Researcher: How can a nanobody cover exposed hydrophobic side chains while also satisfying the charged ones around them? That is the problem at this site on a DUF6957 domain-containing protein from Pseudomonas.

Target: MSEDVERSMFDWLEGPSLVAEGLDATLQDALRLVEECFPERSFCIVREWCWIEFSASPLIKQRMAAQGELPALLFASEIVYDSRDRFRPGRGVRTSFLAARHEGPFFVTKNTVYVLLGFGRRKRAKFDPLSLLF

Starting nanobody, numbered sequentially: EVQLVESGGGLVQPGGSLTLSCAASGFISTLEITAWYRQAPGKKRELVAGITDDGDTRYMDSVKGRFTISRDNAKNSVYLQMNSLRAEDTAVYYCAAIKDYLQSPFGELDYWGQGTLVTVSS

Predicted structure:
Amino acid sequence: MSEDVERSMFDWLEGPSLVAEGLDATLQDALRLVEECFPERSFCIVREWCWIEFSASPLIKQRMAAQGELPALLFASEIVYDSRDRFRPGRGVRTSFLAARHEGPFFVTKNTVYVLLGFGRRKRAKFDPLSLLF
Amino acid sequence: EVQLVESGGGLVQPGGSLTLSCAASGFISTLEITAWYRQAPGKKRELVAGITDDGDTRYMDSVKGRFTISRDNAKNSVYLQMNSLRAEDTAVYYCAAIKDYLQSPFGELDYWGQGTLVTVSS
């Protein structure tokens, strides 16, 4: 059931993207890093990730900012570790919107810090509300 | 709370037409996205068409040019005009909606109808 929903969002995963380097580290080093940088935060370590930055109208960006969110999403095809055991390891994840920009290999949402392990992709896409259905 | 009720399904021959209607119990103007989904026997449910409160539309490739989604706030309804029907269009069709798409980033629909059966058969 959840896998069917994730397949519907592939429209944003298509098209050109840039290879991007995340954290080049062992799992233990990644665990230490996230706990040092974001103590007491829930976190998830992921591989095969894609960071999507959306271009969106000023009105949409203003609505997102009012909720503490920025126009970006992360997809990852592999969860390596989840501090709350919410997701099964080896399964994919689609995040909520970005909540804050940080230096380093972190995609930070309101509830979860995603540690970006290894190489992934970055891309831009136009925000289209109807793409949320696919 | 919004309730969605579909109507207009039935048996039709290939090449024929049907109009599906989705009536809302609350004001449809409070729904930012309304969509039609369908599910054929033994297949996964799939998006057919969607429409925003601003009137933007999007269609799955196999129905482009044959199906038209529309929205009429005065009649509190969303429609799916289906032309040039084919056997592969046979499915239960569902109306669904999102109230605020910024709070549903993963395609989770807030409201679903009960479905209406469309059968395309000779």

Modeller: Every structure and binding effect here is a computational judgement from a predicted interface, not a measurement.

Researcher: What do Leu102→Arg and Phe106→His in the binder's CDR3 do?

Modeller: Predicted binding is greatly reduced. Leu102 lay against target Arg63, Met64 and Phe97, and Phe106 against target Arg94, Thr95 and Ser96; the variant cannot be placed reliably. Arginine beside Arg63 may be repelled, but neither substitution is isolated.

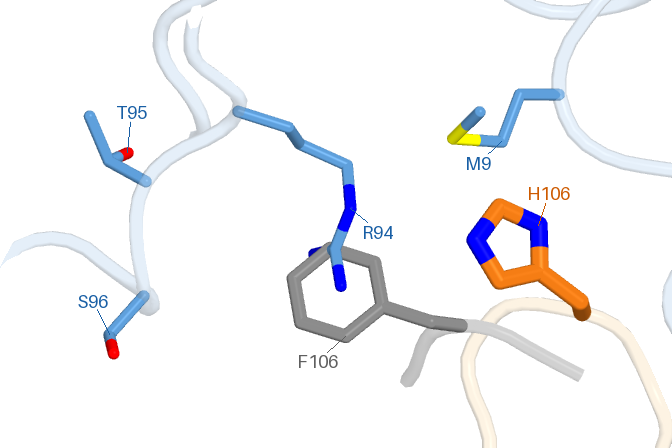
Phe106→His near target Arg94, Thr95 and Ser96, with the old side chain gray, the new orange and target residues blue. Each close-up shows one of several predicted models, with close polar atoms joined by dashes; the text follows the consensus of the predictions, so the two can differ.

Researcher: Back on the starting design, what about Gly50→Leu in CDR2?

Modeller: The modelled interface deteriorates sharply. Gly50 grazed target Leu130, and no dependable pose remains, suggesting too little room for leucine.

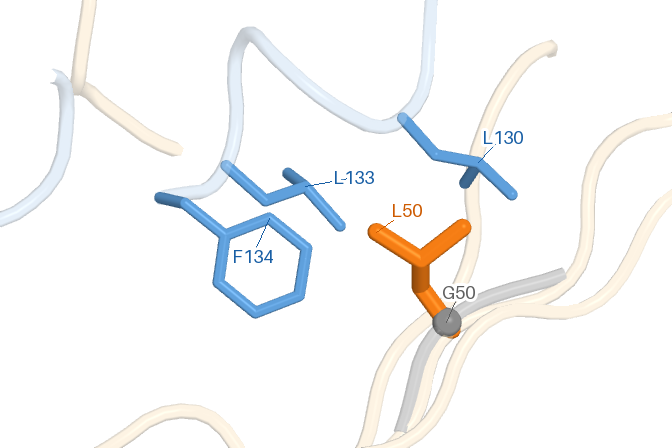
Gly50→Leu laid onto the earlier pose, near target Leu130, Leu133 and Phe134.

Researcher: And Glu32→Tyr in CDR1 with Pro105→Leu in CDR3?

Modeller: Predicted binding falls steeply, and the pose becomes uncertain. Tyrosine cannot replace Glu32's salt bridge to target Arg63. Pro105 had no consistent contact, though its ring may shape the loop.

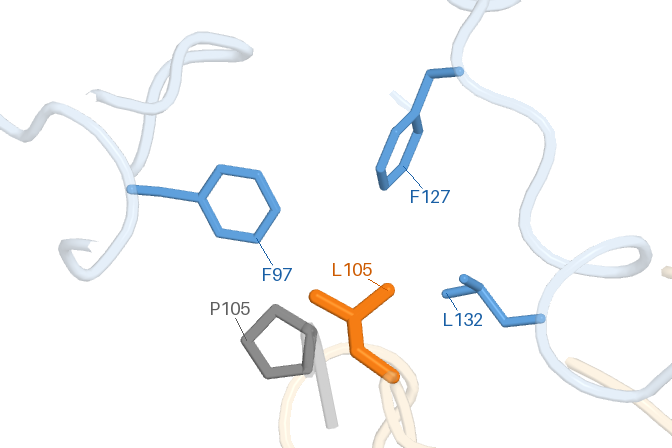
Pro105→Leu near target Phe97, Phe127 and Leu132.

Researcher: What about Gly50→Val with Gln103→Asn in CDR3?

Modeller: This greatly reduces predicted binding, leaving no trustworthy pose. Gly50 only brushed target Leu130, as Gln103 did target Gln67. Crowding at position 50 would fit the leucine result too, although asparagine may contribute.

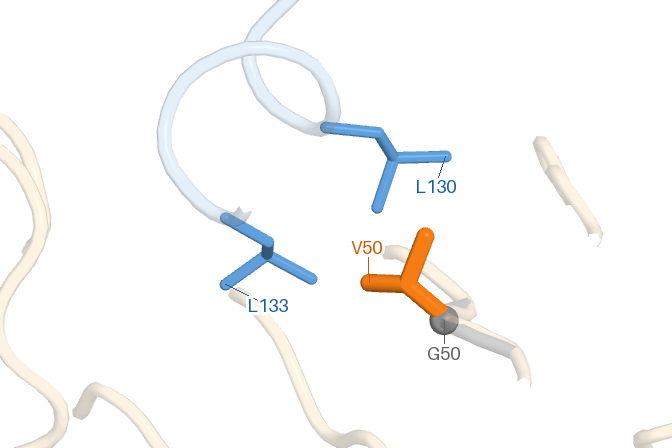
Gly50→Val laid onto the earlier pose, near target Leu130 and Leu133.

Researcher: Arg58→Thr in CDR2 with Tyr101→Leu in CDR3?

Modeller: The modelled interface deteriorates badly. Arg58 formed salt bridges with target Asp11 and Asp128, while Tyr101 nestled against target Phe127, Pro129 and Leu132. With the variant's placement unresolved, either the lost charge or the lost ring could be responsible.

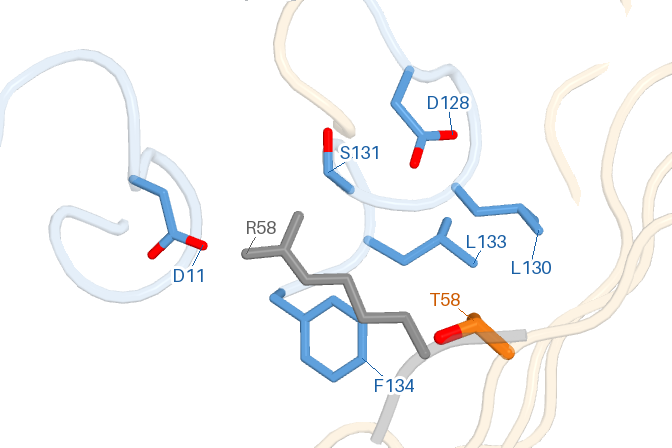
Arg58→Thr near target Asp11, Asp128, Leu130 and Ser131.

Researcher: How do Ile33→Phe in CDR1 and Asp100→Asn in CDR3 fare?

Modeller: Predicted binding is much reduced, without a credible pose. Ile33 fitted against target Pro129, Leu130 and Leu133, and Asp100 paired with target Arg63. Phenylalanine may be too bulky, and neutral asparagine cannot keep the salt bridge.

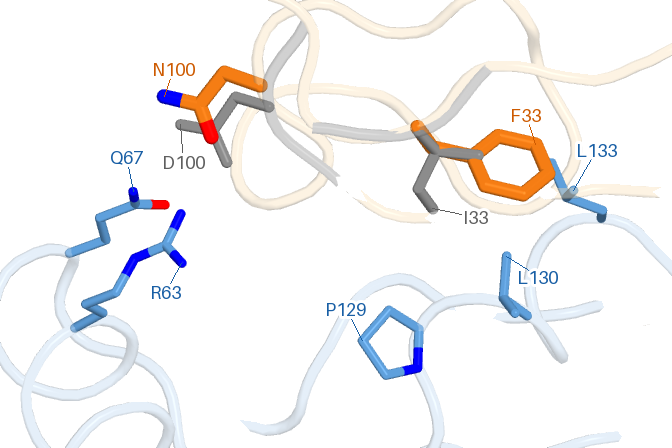
Ile33→Phe and Asp100→Asn laid onto the earlier pose, near target Arg63, Pro129, Leu130 and Leu133.

Researcher: And Arg58→Ala with Gly107→Ile in CDR3?

Modeller: Predicted binding is essentially unchanged, so the starting design stays. Ala58 keeps only target Leu130, and position 107 trades a backbone hydrogen bond to target Leu132 for a glancing contact with Arg94. The pose shifts: binder Ile33 leaves target Leu130, while binder Ala35 and Tyr37 engage target Leu133, perhaps compensating. Arg58 is dispensable here, which casts suspicion on the earlier Tyr101→Leu.

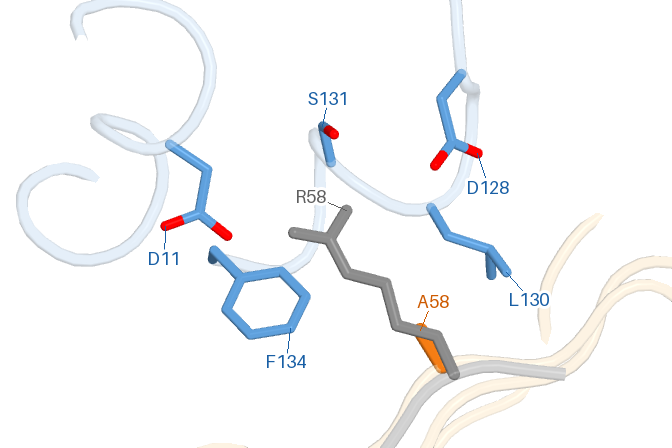
Arg58→Ala near target Asp11, Asp128 and Leu130.

Researcher: What about Glu108→Ile and Leu109→Pro in CDR3?

Modeller: Predicted binding is improved, making this the best design so far. Leu109 skimmed target Leu133, and neither new residue makes a lasting contact. Elsewhere, binder Pro105 engages target Arg94 and Ser96, and binder Tyr37 hydrogen-bonds to the backbone of target Phe134, although binder Leu47 and Arg58 lose their packing there. The effect seems indirect, perhaps through loop shape.

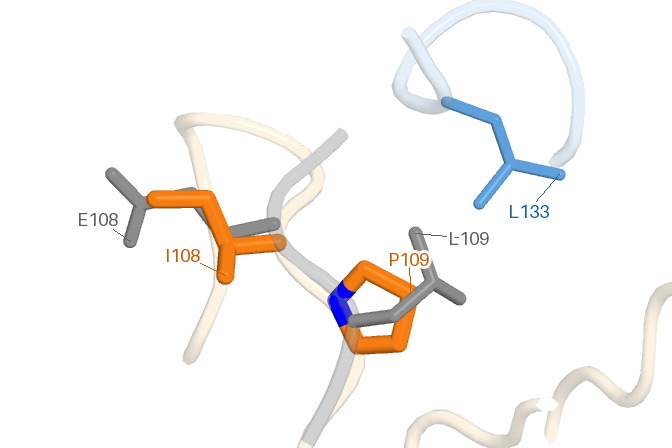
Glu108→Ile and Leu109→Pro near target Leu133.

Researcher: On that design, Tyr59→Glu in CDR2 with Tyr101→Asn?

Modeller: A large reduction in predicted binding follows, with no reliable placement. Tyr59 had no regular target partner, so the likelier cause is small, polar asparagine replacing the ring against target Phe127, Pro129 and Leu132.

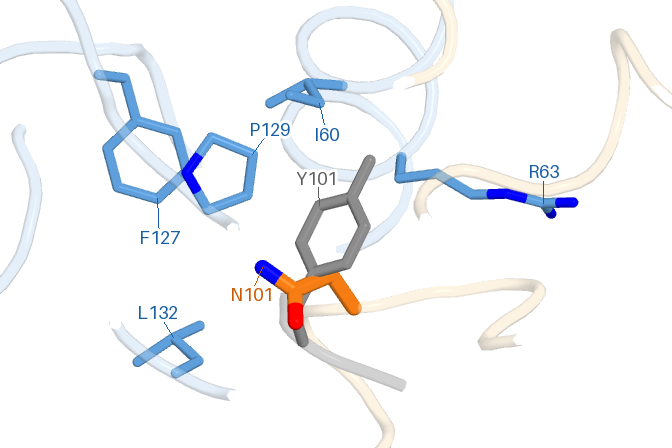
Tyr101→Asn near target Phe127, Pro129 and Leu132.

Researcher: Thr52→Ala in CDR2 with Asp100→Tyr?

Modeller: The modelled interface deteriorates severely, and the pose is in doubt. Thr52 rested on target Leu130, and Asp100 bridged to target Arg63. Both rounds removing that negative charge fare poorly, though neither isolates it.

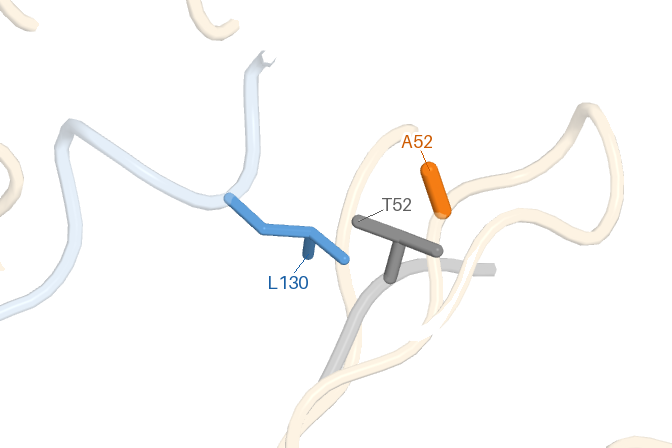
Thr52→Ala near target Leu130.

Researcher: And Tyr59→Phe with Tyr101→Ile?

Modeller: Predicted binding drops far below the best design so far, with no convincing pose. Leucine, asparagine and isoleucine at 101 all accompany large losses, suggesting that target Phe127, Pro129 and Leu132 favor a broad ring. Each came with another substitution, however.

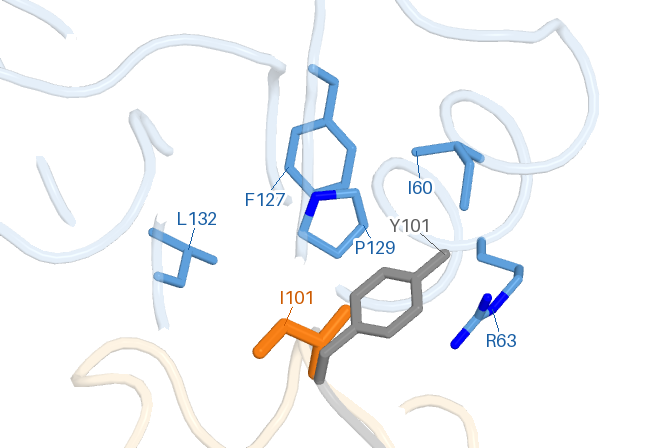
Tyr101→Ile near target Phe127, Pro129 and Leu132.

Researcher: What does Arg58→Lys do alone?

Modeller: The modelled interface improves, and lysine is carried forward. In the preceding best design, arginine paired with target Asp128 and touched Leu130. Lysine keeps both, and regains a salt bridge to target Asp11 and a hydrogen bond to Ser131. Its compact charged tip may fit better between the aspartates. Binder Gly107 also gains a backbone hydrogen bond with target Phe134.

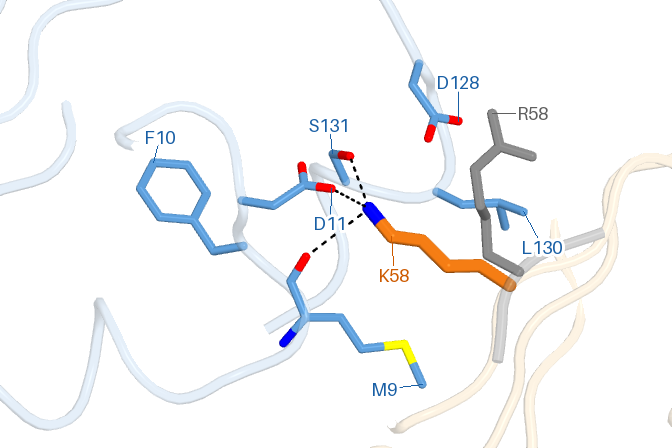
Arg58→Lys near target Asp11, Asp128, Leu130 and Ser131.

Researcher: And Tyr59→Trp?

Modeller: Predicted binding stays about level, so tyrosine remains. Tryptophan just reaches target Phe134, and the binder's framework gains packing with target Asp4, Val5 and Phe134. Hydrogen bonds to target Arg94 and Phe134 disappear, possibly cancelling those gains.

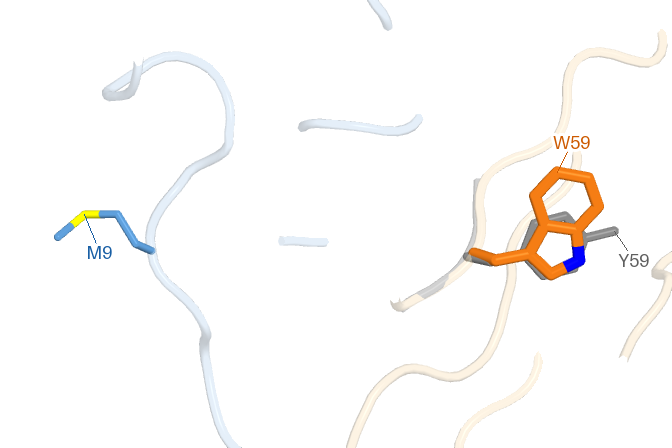
Tyr59→Trp with target Met9.

Researcher: What about Ile28→Leu in CDR1 with Phe106→His?

Modeller: Together they improve predicted binding, and both are kept. Position 28 has no persistent contact either way. Histidine gives up phenylalanine's packing against target Arg94 and Ser96 but still touches Thr95. It hydrogen-bonds to Arg94's backbone, while its own backbone bonds to target Arg7, so a polar ring may suit this spot. Binder Tyr37, Lys44 and Arg45 gain contacts along target Asp4 and Val5, as hydrogen bonds to target Phe134 go. This points to Leu102→Arg as the first round's problem, although the background differs.

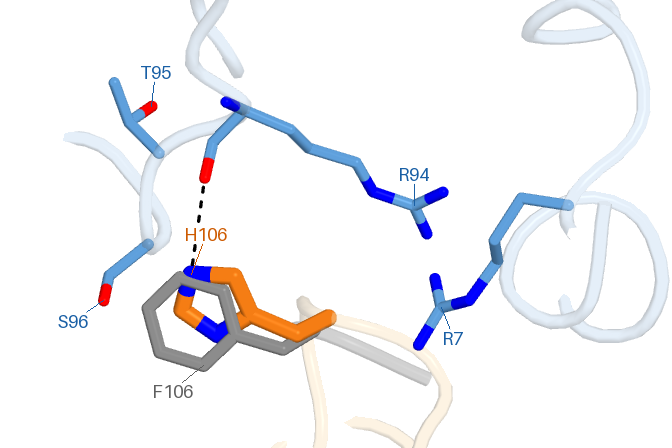
Phe106→His near target Arg7, Arg94, Thr95 and Ser96.

Researcher: And Gln103→Lys with Ser104→Asn in CDR3?

Modeller: The modelled interface improves, and both carry forward. Lys103 leans against target Gln67, where glutamine made a hydrogen bond, and position 104 still only grazes target Leu132. These contacts do not explain the gain.

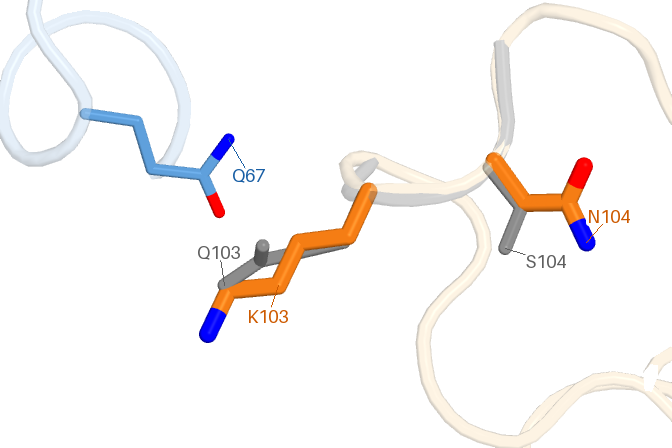
Gln103→Lys and Ser104→Asn near target Gln67.

Researcher: Which design is best overall?

Modeller: That one, with predicted binding greatly improved over the start. It carries Ile28→Leu, Arg58→Lys, Gln103→Lys, Ser104→Asn, Phe106→His, Glu108→Ile and Leu109→Pro.

Final nanobody: EVQLVESGGGLVQPGGSLTLSCAASGFLSTLEITAWYRQAPGKKRELVAGITDDGDTKYMDSVKGRFTISRDNAKNSVYLQMNSLRAEDTAVYYCAAIKDYLKNPHGIPDYWGQGTLVTVSS

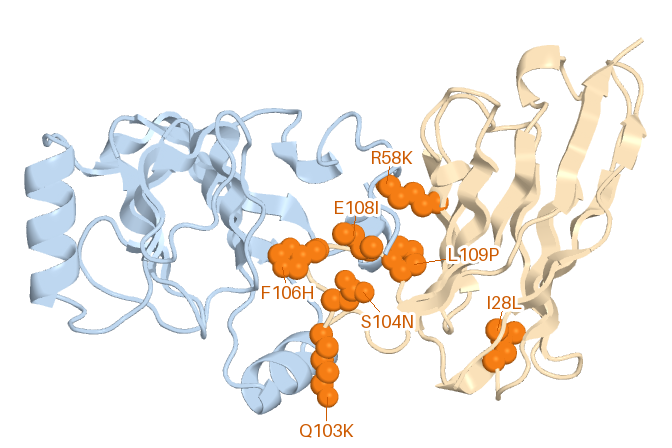
The final complex, target pale blue and binder pale orange, with side chains that differ from the start as orange spheres.

Researcher: So what does this target want from a binder?

Modeller: The predictions favor a hydrophobic centre with matched charges around it. Binder Ile33, Leu47 and an aromatic Tyr101 cover the target's stretch from Phe127 to Phe134, while nonpolar Leu102 meets target Met64 and Phe97. Acidic side chains at binder 32 and 100 pair with target Arg63, and lysine at 58, the only isolated improvement, pairs with target Asp11 and Asp128.

They also favor binder His106 beside target Arg94 and Thr95, and Ile108 with Pro109 in the loop, though these come from paired substitutions. They argue against enlarging binder Gly50 and, less certainly, against extra bulk at 33, a positive charge at 102, or losing either acid or the ring at 101.